Sequence changes in a minibinder against WhiA

The target was the DNA-binding protein WhiA from a Clostridiales bacterium.

Target sequence: MAAMGIMEARLEKELNNKVNRRCNCDDANTSKVVEAAQEQLGVIRRLRELGMLDSLPDKLRQAALAREENPSASLSELAAMMEPPITKPAMNNRMKKLTELAKEAIQ

Starting binder sequence: MSEEEEEEILREAQRLVIRAKGILLDLEDEEDEGEEVLREAERLNRESARLLRRLPEDKQSPRIKRLIERNRRLAEEIRRRRR

This is the structural model for those sequences.
Amino acid sequence: MAAMGIMEARLEKELNNKVNRRCNCDDANTSKVVEAAQEQLGVIRRLRELGMLDSLPDKLRQAALAREENPSASLSELAAMMEPPITKPAMNNRMKKLTELAKEAIQ
Amino acid sequence: MSEEEEEEILREAQRLVIRAKGILLDLEDEEDEGEEVLREAERLNRESARLLRRLPEDKQSPRIKRLIERNRRLAEEIRRRRR
């Protein structure tokens, strides 16, 4: 993956934050959900680029694949897709672990 | 050894350490006794360290040194969990 793609994602996030700061409505909460989903996708795609998806424990790999296949799904929707289904907080935990692993892989 | 071969060795060592860390993170949710799982994480971490020893010592970049330190930290984490 080219370094240009990472820079573009950062710039877009910064511009979106400036625009949303001026909004006086529920758009600020919607923007946080969209940013979280985009961050999760970026984390998972980075792990795939590094060839590490197949190395993940089954539960983390399943969560990563579900997010990849459903870029706009809520955490509640992703949690319901697991086998067996899990709670939204449990799915959030899996996403945090994926982020931690991606940070370790970059180092 | 060529630079391409050194890069592939580094990538594989990194994959093994990340896989071992993933196993340990998964254990935090399960609260299993985890001895068999801890042995697998230890095996993966030791294999990562073995790969890094194939690299020339006088060519240890900051990246290689960080991976070696990560191997050490992970071994300590596994040991702590066995307490």

All structures and all shifts in binding described here were predicted by computation, and none was checked by measurement.

1. The first variant combined I18V in helix 1 of the binder with E30L in the loop that follows, and it underperformed the starting design in silico. Ile18 had rested against Met52, Glu104 and Ala105 of the target, and Glu30 had formed a salt bridge with the target's Lys59. The variant could not be placed reliably on the target, so its contacts were unknown. Valine is one carbon shorter than isoleucine and leucine has no charge, so poorer packing, a missing ion pair or both may have been responsible. The starting design remained the parent.

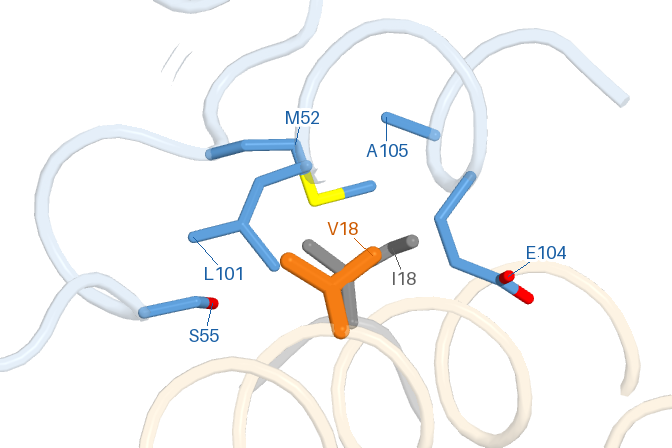
The I18V site beside target Met52, Leu101, Glu104 and Ala105, with the old side chain in gray, the new one in orange and the target's residues in blue. Only one of the repeated predictions is pictured each time, with dashes for its possible hydrogen bonds; a bond that most other predictions lack is treated as absent in the text.

2. R15K in helix 1, together with R73E in helix 3, was predicted to be beneficial. Lys15 lay against the target's Met52 as the arginine had, and position 73 made no lasting contact with either side chain. Elsewhere, binder Val17 came to pack against target Glu104, while binder Lys21 lost its salt bridge to target Glu100. These shifts did not clearly explain the gain, and neither change could be credited alone. Both were carried forward in the new parent.

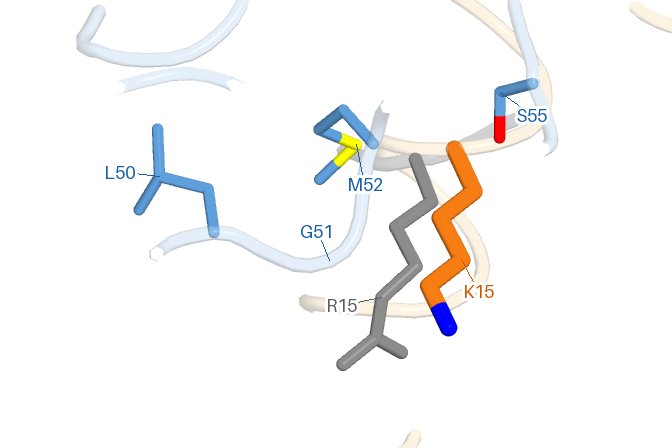
The R15K change, shown with Leu50, Gly51, Met52 and Ser55 of the target.

3. The pairing of K21H in helix 1 with E30Y in the loop was predicted to be neutral. In the parent, Lys21 packed against target Leu101. His21 kept that contact, also packed against target Glu100, and formed hydrogen bonds to both Glu100 and Glu104. Tyr30, however, gave up the salt bridge between Glu30 and target Lys59 and found no regular partner. A gain at one site may have offset a loss at the other, or both may have mattered little. The parent was kept.

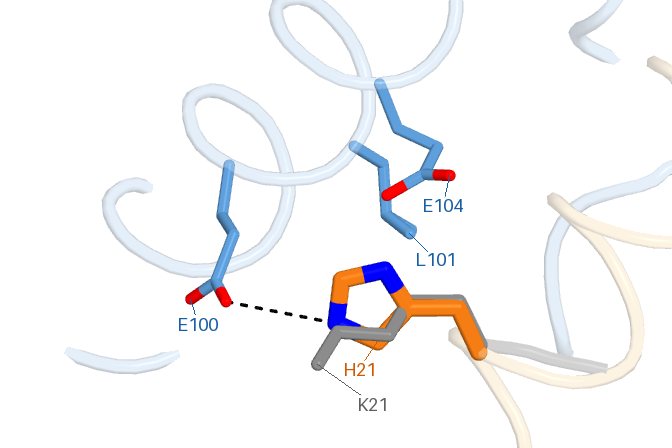
Binder position 21 in the K21H change, near target Glu100, Leu101 and Glu104.

4. The calculation favored the variant carrying Q14H in helix 1 and R63K in helix 3. Gln14 had packed against target Met52 and made a hydrogen bond to the backbone of target Ala105. His14 lay against both residues and bonded to the backbone of target Glu104 instead. Arg63 had only grazed the target's Gln107, and Lys63 had no persistent contact. An imidazole ring offers a flat packing surface as well as hydrogen bonding, which plausibly suited this end of the target's last helix, although Q14H was not tested alone. This variant became the parent.

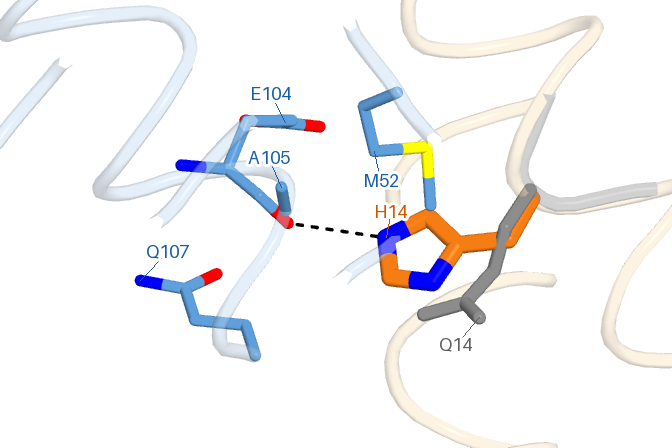
Q14H among target Met52, Glu104, Ala105 and Gln107, with the old binder superimposed on the new pose.

5. With D29S at the end of helix 1 and D32E in the loop, the binder was less likely to bind, by the model. Asp29 had formed a salt bridge with target Lys97, whereas Ser29 made only a hydrogen bond to it. Neither aspartate nor glutamate at position 32 engaged the target consistently here. The likelier cause was therefore the exchange of a carboxylate for a neutral hydroxyl beside a positively charged lysine. Neither change was retained.

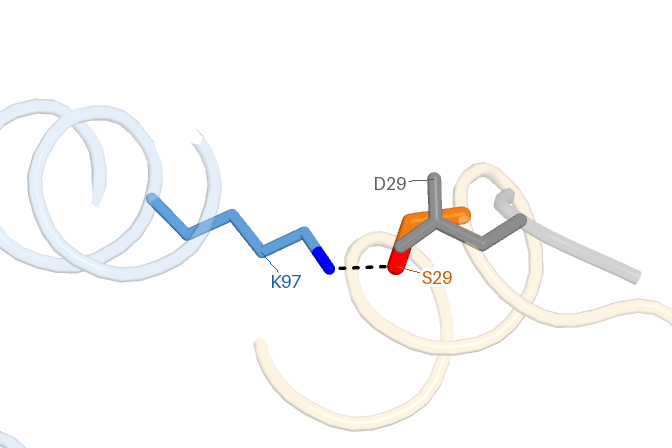
The D29S change next to Lys97 of the target.

6. L25F in helix 1 and R70M in helix 3 were together predicted to be deleterious. Leu25 had packed against Lys97, Glu100 and Leu101 of the target, with a backbone hydrogen bond to Lys97. Phe25 preserved all of this and also reached target Leu60. Met70 still touched target Glu104 but could not reproduce the salt bridge made by Arg70. New salt bridges appeared from binder Lys21 and Arg66 to Glu104, and from binder Glu28 to Lys97, so added contacts did not ensure a better result. The ring may have fitted less comfortably than leucine, or the new ion pairs may have been poor substitutes for the one lost. The parent stood.

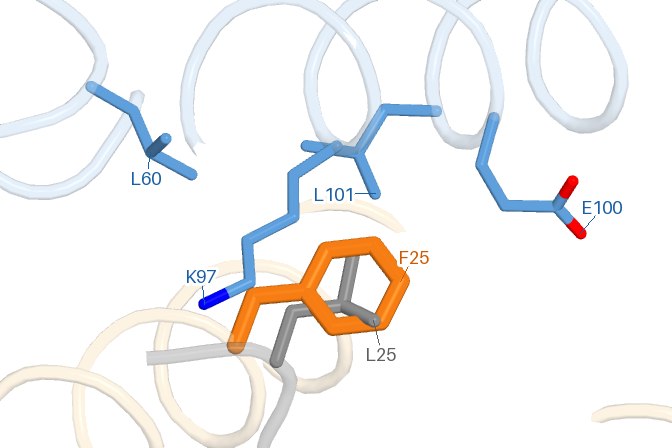
L25F, drawn with target residues Leu60, Lys97, Glu100 and Leu101.

7. Two changes in helix 1, K15Q and L25V, gave a variant that the calculation disfavored. Gln15 packed against target Met52 as the lysine had, and binder His14 added a hydrogen bond to the backbone of target Ala105. Val25 kept its packing and backbone hydrogen bond with target Lys97 but no longer reached Glu100 or Leu101. That shorter reach was the most visible loss, and valine's lower preference for helices may have added to the cost. Both changes were dropped.

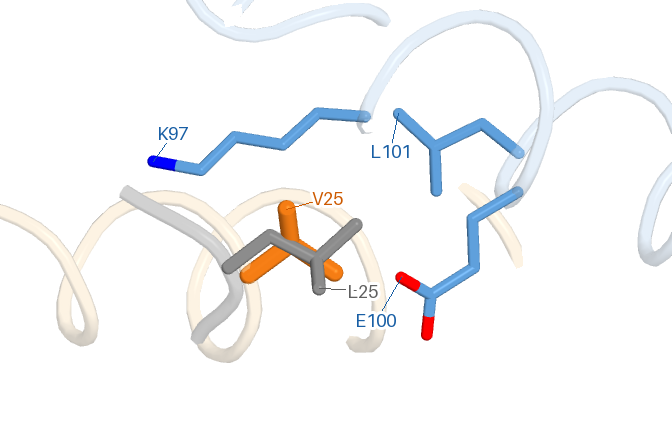
A close view of L25V and the target's Lys97, Glu100 and Leu101.

8. The variant with R19Q in helix 1 and R66E in helix 3 was far less likely to bind than the parent, by the model. Arg19 had lain against target Ser55 and formed hydrogen bonds to the backbone of Ser55 and Leu56, while Arg66 had only brushed target Gln107. No dependable arrangement of the complex emerged. Arginine's long side chain can donate hydrogen bonds to neighboring carbonyls at once, which the shorter glutamine may have failed to do, though the charge reversal at position 66 could also have contributed. The parent was unchanged.

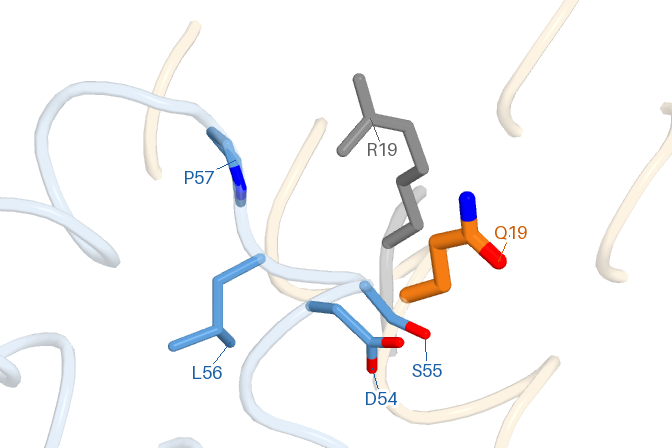
The R19Q change alongside target Asp54, Ser55, Leu56 and Pro57.

9. R19Y in helix 1, combined with R70A in helix 3, was predicted to be strongly deleterious. Again the model found no trustworthy placement. Tyrosine lacks the guanidinium group with which Arg19 could bond to the target backbone at Ser55 and Leu56, and alanine has neither the length nor the charge that had let Arg70 pack and pair with target Glu104. Taken with variants 6 and 8, the result suggested that both arginines were useful, although neither had been replaced alone. The variant was discarded.

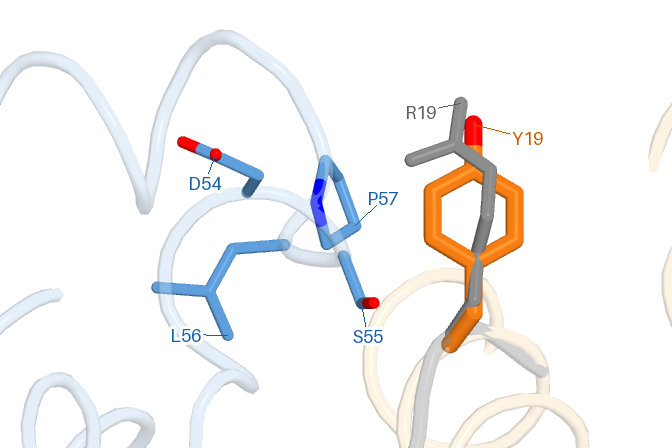
R19Y and the stretch of the target from Asp54 to Pro57.

10. Introducing K15W and G22L, both in helix 1, made the binder underperform by a wide margin in silico. Lys15 had packed against target Met52, and Gly22 had made only glancing contact with target Pro57 and Leu101. The variant's position on the target was too uncertain to yield contacts. A glycine facing the target lets a helix approach closely, so leucine may have wedged the surfaces apart, but the bulky tryptophan could also have interfered. The parent was retained.

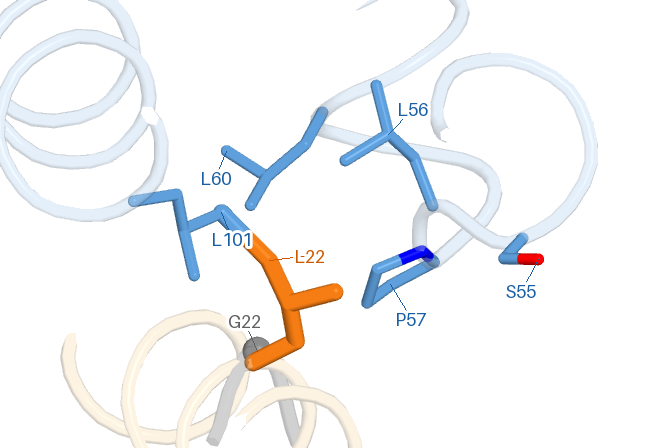
The G22L site with target Ser55, Leu56, Pro57, Leu60 and Leu101.

11. The helix 1 changes V17I and D29L were heavily disfavored by the calculation. In the parent, Val17 only skimmed target Glu104, whereas Asp29 held the salt bridge to target Lys97. The variant gave no reliable model of the complex. Leucine can offer lysine neither an opposite charge nor the side-chain hydrogen bond available to serine, so variants 5 and 11 were both consistent with a preference for an acid at position 29. A cost from Ile17 could not be excluded, and neither change was kept.

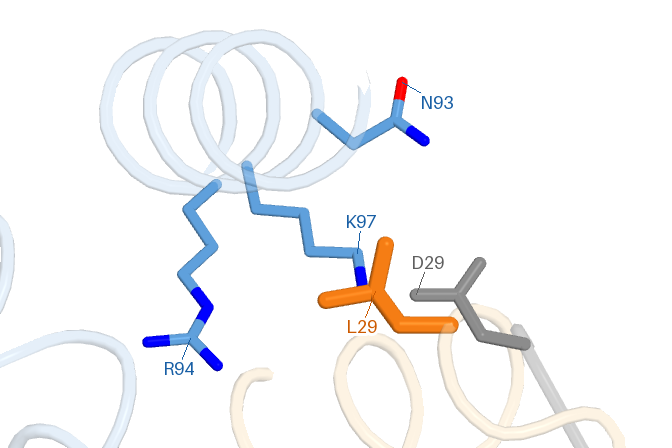
D29L near target Asn93, Arg94 and Lys97, with the variant superimposed on the earlier design's pose.

12. A variant bearing H14N and V17T, both in helix 1, performed about as well as the parent in silico. Asn14 kept the packing against target Met52 and Ala105, added target Ile106, and bonded to the backbone of Ile106 in place of Glu104. Thr17 lost the valine's faint contact with Glu104. Binder Ile18 also reached target Leu101, and binder Lys63 met target Ile106 and Gln107. Position 14 thus seemed to accept another polar side chain able both to pack and to bond to the backbone. With no clear gain, the parent stayed.

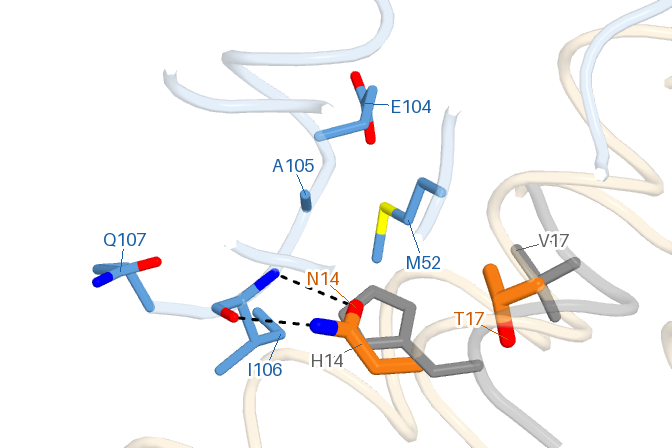
H14N and V17T, shown with target Met52, Glu104, Ala105, Ile106 and Gln107.

13. L25H in helix 1 and R70K in helix 3 left the binder much less likely to bind, by the model. No convincing bound structure was obtained. Leu25 had covered target Leu101 and the neighboring Lys97 and Glu100, and a polar imidazole was probably a poor match for the hydrocarbon parts of those side chains. Lys70 preserved the positive charge but may not have matched the way Arg70 met target Glu104. The parent was again kept.

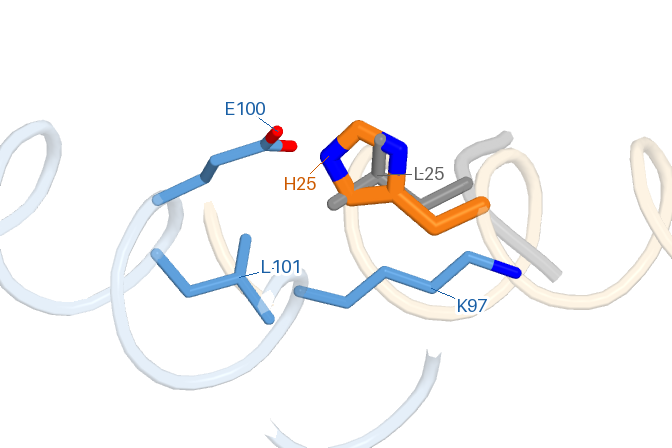
The L25H change beside Lys97, Glu100 and Leu101 of the target.

14. D26L in helix 1, with D32E in the loop, was predicted to be strongly beneficial. Asp26 had touched only Pro57 of the target, whereas Leu26 packed against Pro57, Leu60 and Lys97. Glu32 lay against target Lys59 and formed a salt bridge with it, where Asp32 had lacked a stable partner. Binder Arg19 and Ile23 gained packing against Pro57, and binder Ile18 against target Leu101, although Leu25 lost its backbone hydrogen bond to Lys97. Replacing a carboxylate with leucine at a largely nonpolar patch probably let the helix seat more snugly. D32E had made no steady contact in variant 5, so its new role seemed to depend on its neighbors, and the credit could not be divided. Both changes passed into the new parent.

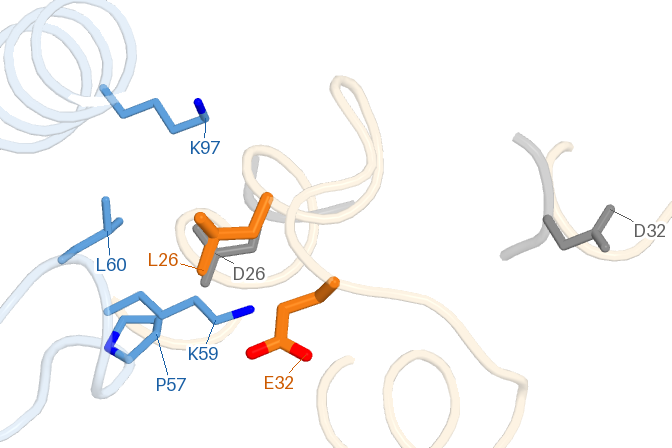
D26L and D32E with target residues Pro57, Lys59, Leu60 and Lys97.

15. H14L and the reversion L26D, both in helix 1, greatly underperformed the parent in silico. Leu14 still packed against target Met52 and Ala105 but lost the hydrogen bond to the backbone of Glu104. Asp26 kept only target Pro57, giving up Leu60 and Lys97. Binder Arg19 also lost its packing against Pro57 and its hydrogen bonds to the target backbone at Ser55 and Leu56. The result supported the value of Leu26, although the missing polar group at position 14 may have shared the blame. Neither change was adopted.

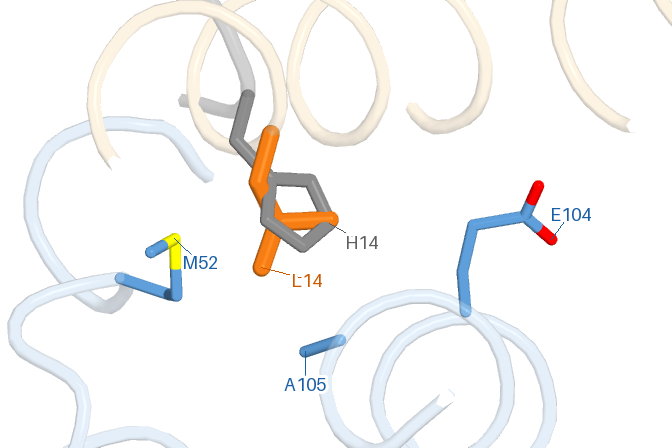
The H14L change in the company of target Met52, Glu104 and Ala105.

16. L52G in the binder's helix 2 and K59R in one of its loops were neither favored nor disfavored by the calculation. These binder positions, distinct from the target's Met52 and Lys59, made no sustained contact with the target before or after. Their place outside the interface probably explained the indifference, even though glycine tends to destabilize helices. The parent was left as it was.

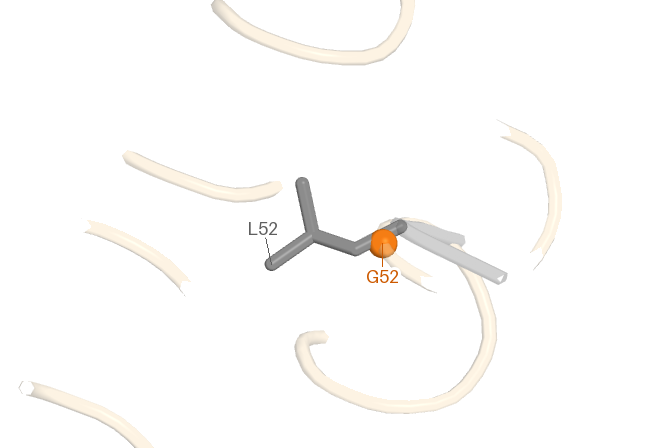
The binder's L52G site, with no target residue near enough to be drawn.

The best design overall was variant 14, which far outperformed the starting design in silico and had a confidently predicted interface. It carried Q14H, R15K, D26L, D32E, R63K and R73E.

Final binder sequence: MSEEEEEEILREAHKLVIRAKGILLLLEDEEEEGEEVLREAERLNRESARLLRRLPEDKQSPKIKRLIERNRELAEEIRRRRR

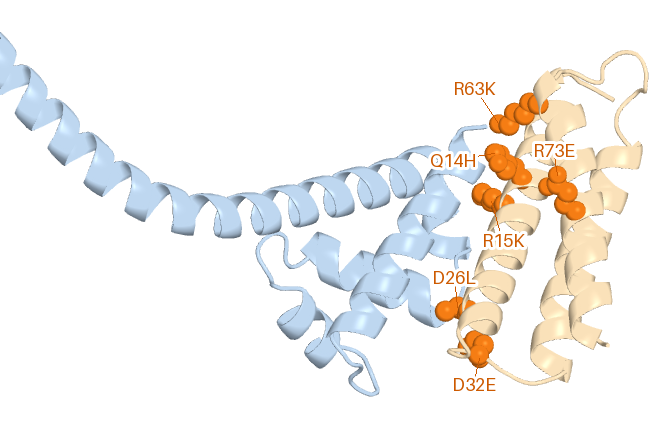
The whole final complex, with the target in pale blue, the binder in pale orange and the side chains that differ from the start as orange spheres.

Against this target, the predictions favored a binder whose first helix presented a nonpolar center. Ile18 covered the target's Met52, Leu101, Glu104 and Ala105, Leu25 covered Lys97, Glu100 and Leu101, and Leu26 covered Pro57, Leu60 and Lys97, with Ile23 also on Pro57 and the small Gly22 in their midst. Around this center they favored hydrogen bonds to the target backbone, from histidine or asparagine at position 14 and arginine at position 19. At the edges they favored complementary charges, with Asp29 facing target Lys97, Glu32 facing Lys59 and Arg70 facing Glu104. In the final model, binder Lys21 also paired with target Glu100, and binder Glu31 with target Arg94 and Lys97.

Because changes came in pairs, the cost of each one remained an inference. With that caution, the predictions argued against shortening Ile18, adding bulk at positions 15 and 22 together, placing a smaller, aromatic or polar residue at position 25, returning aspartate to position 26, removing the acid at position 29, and replacing the arginine at position 19 or 70.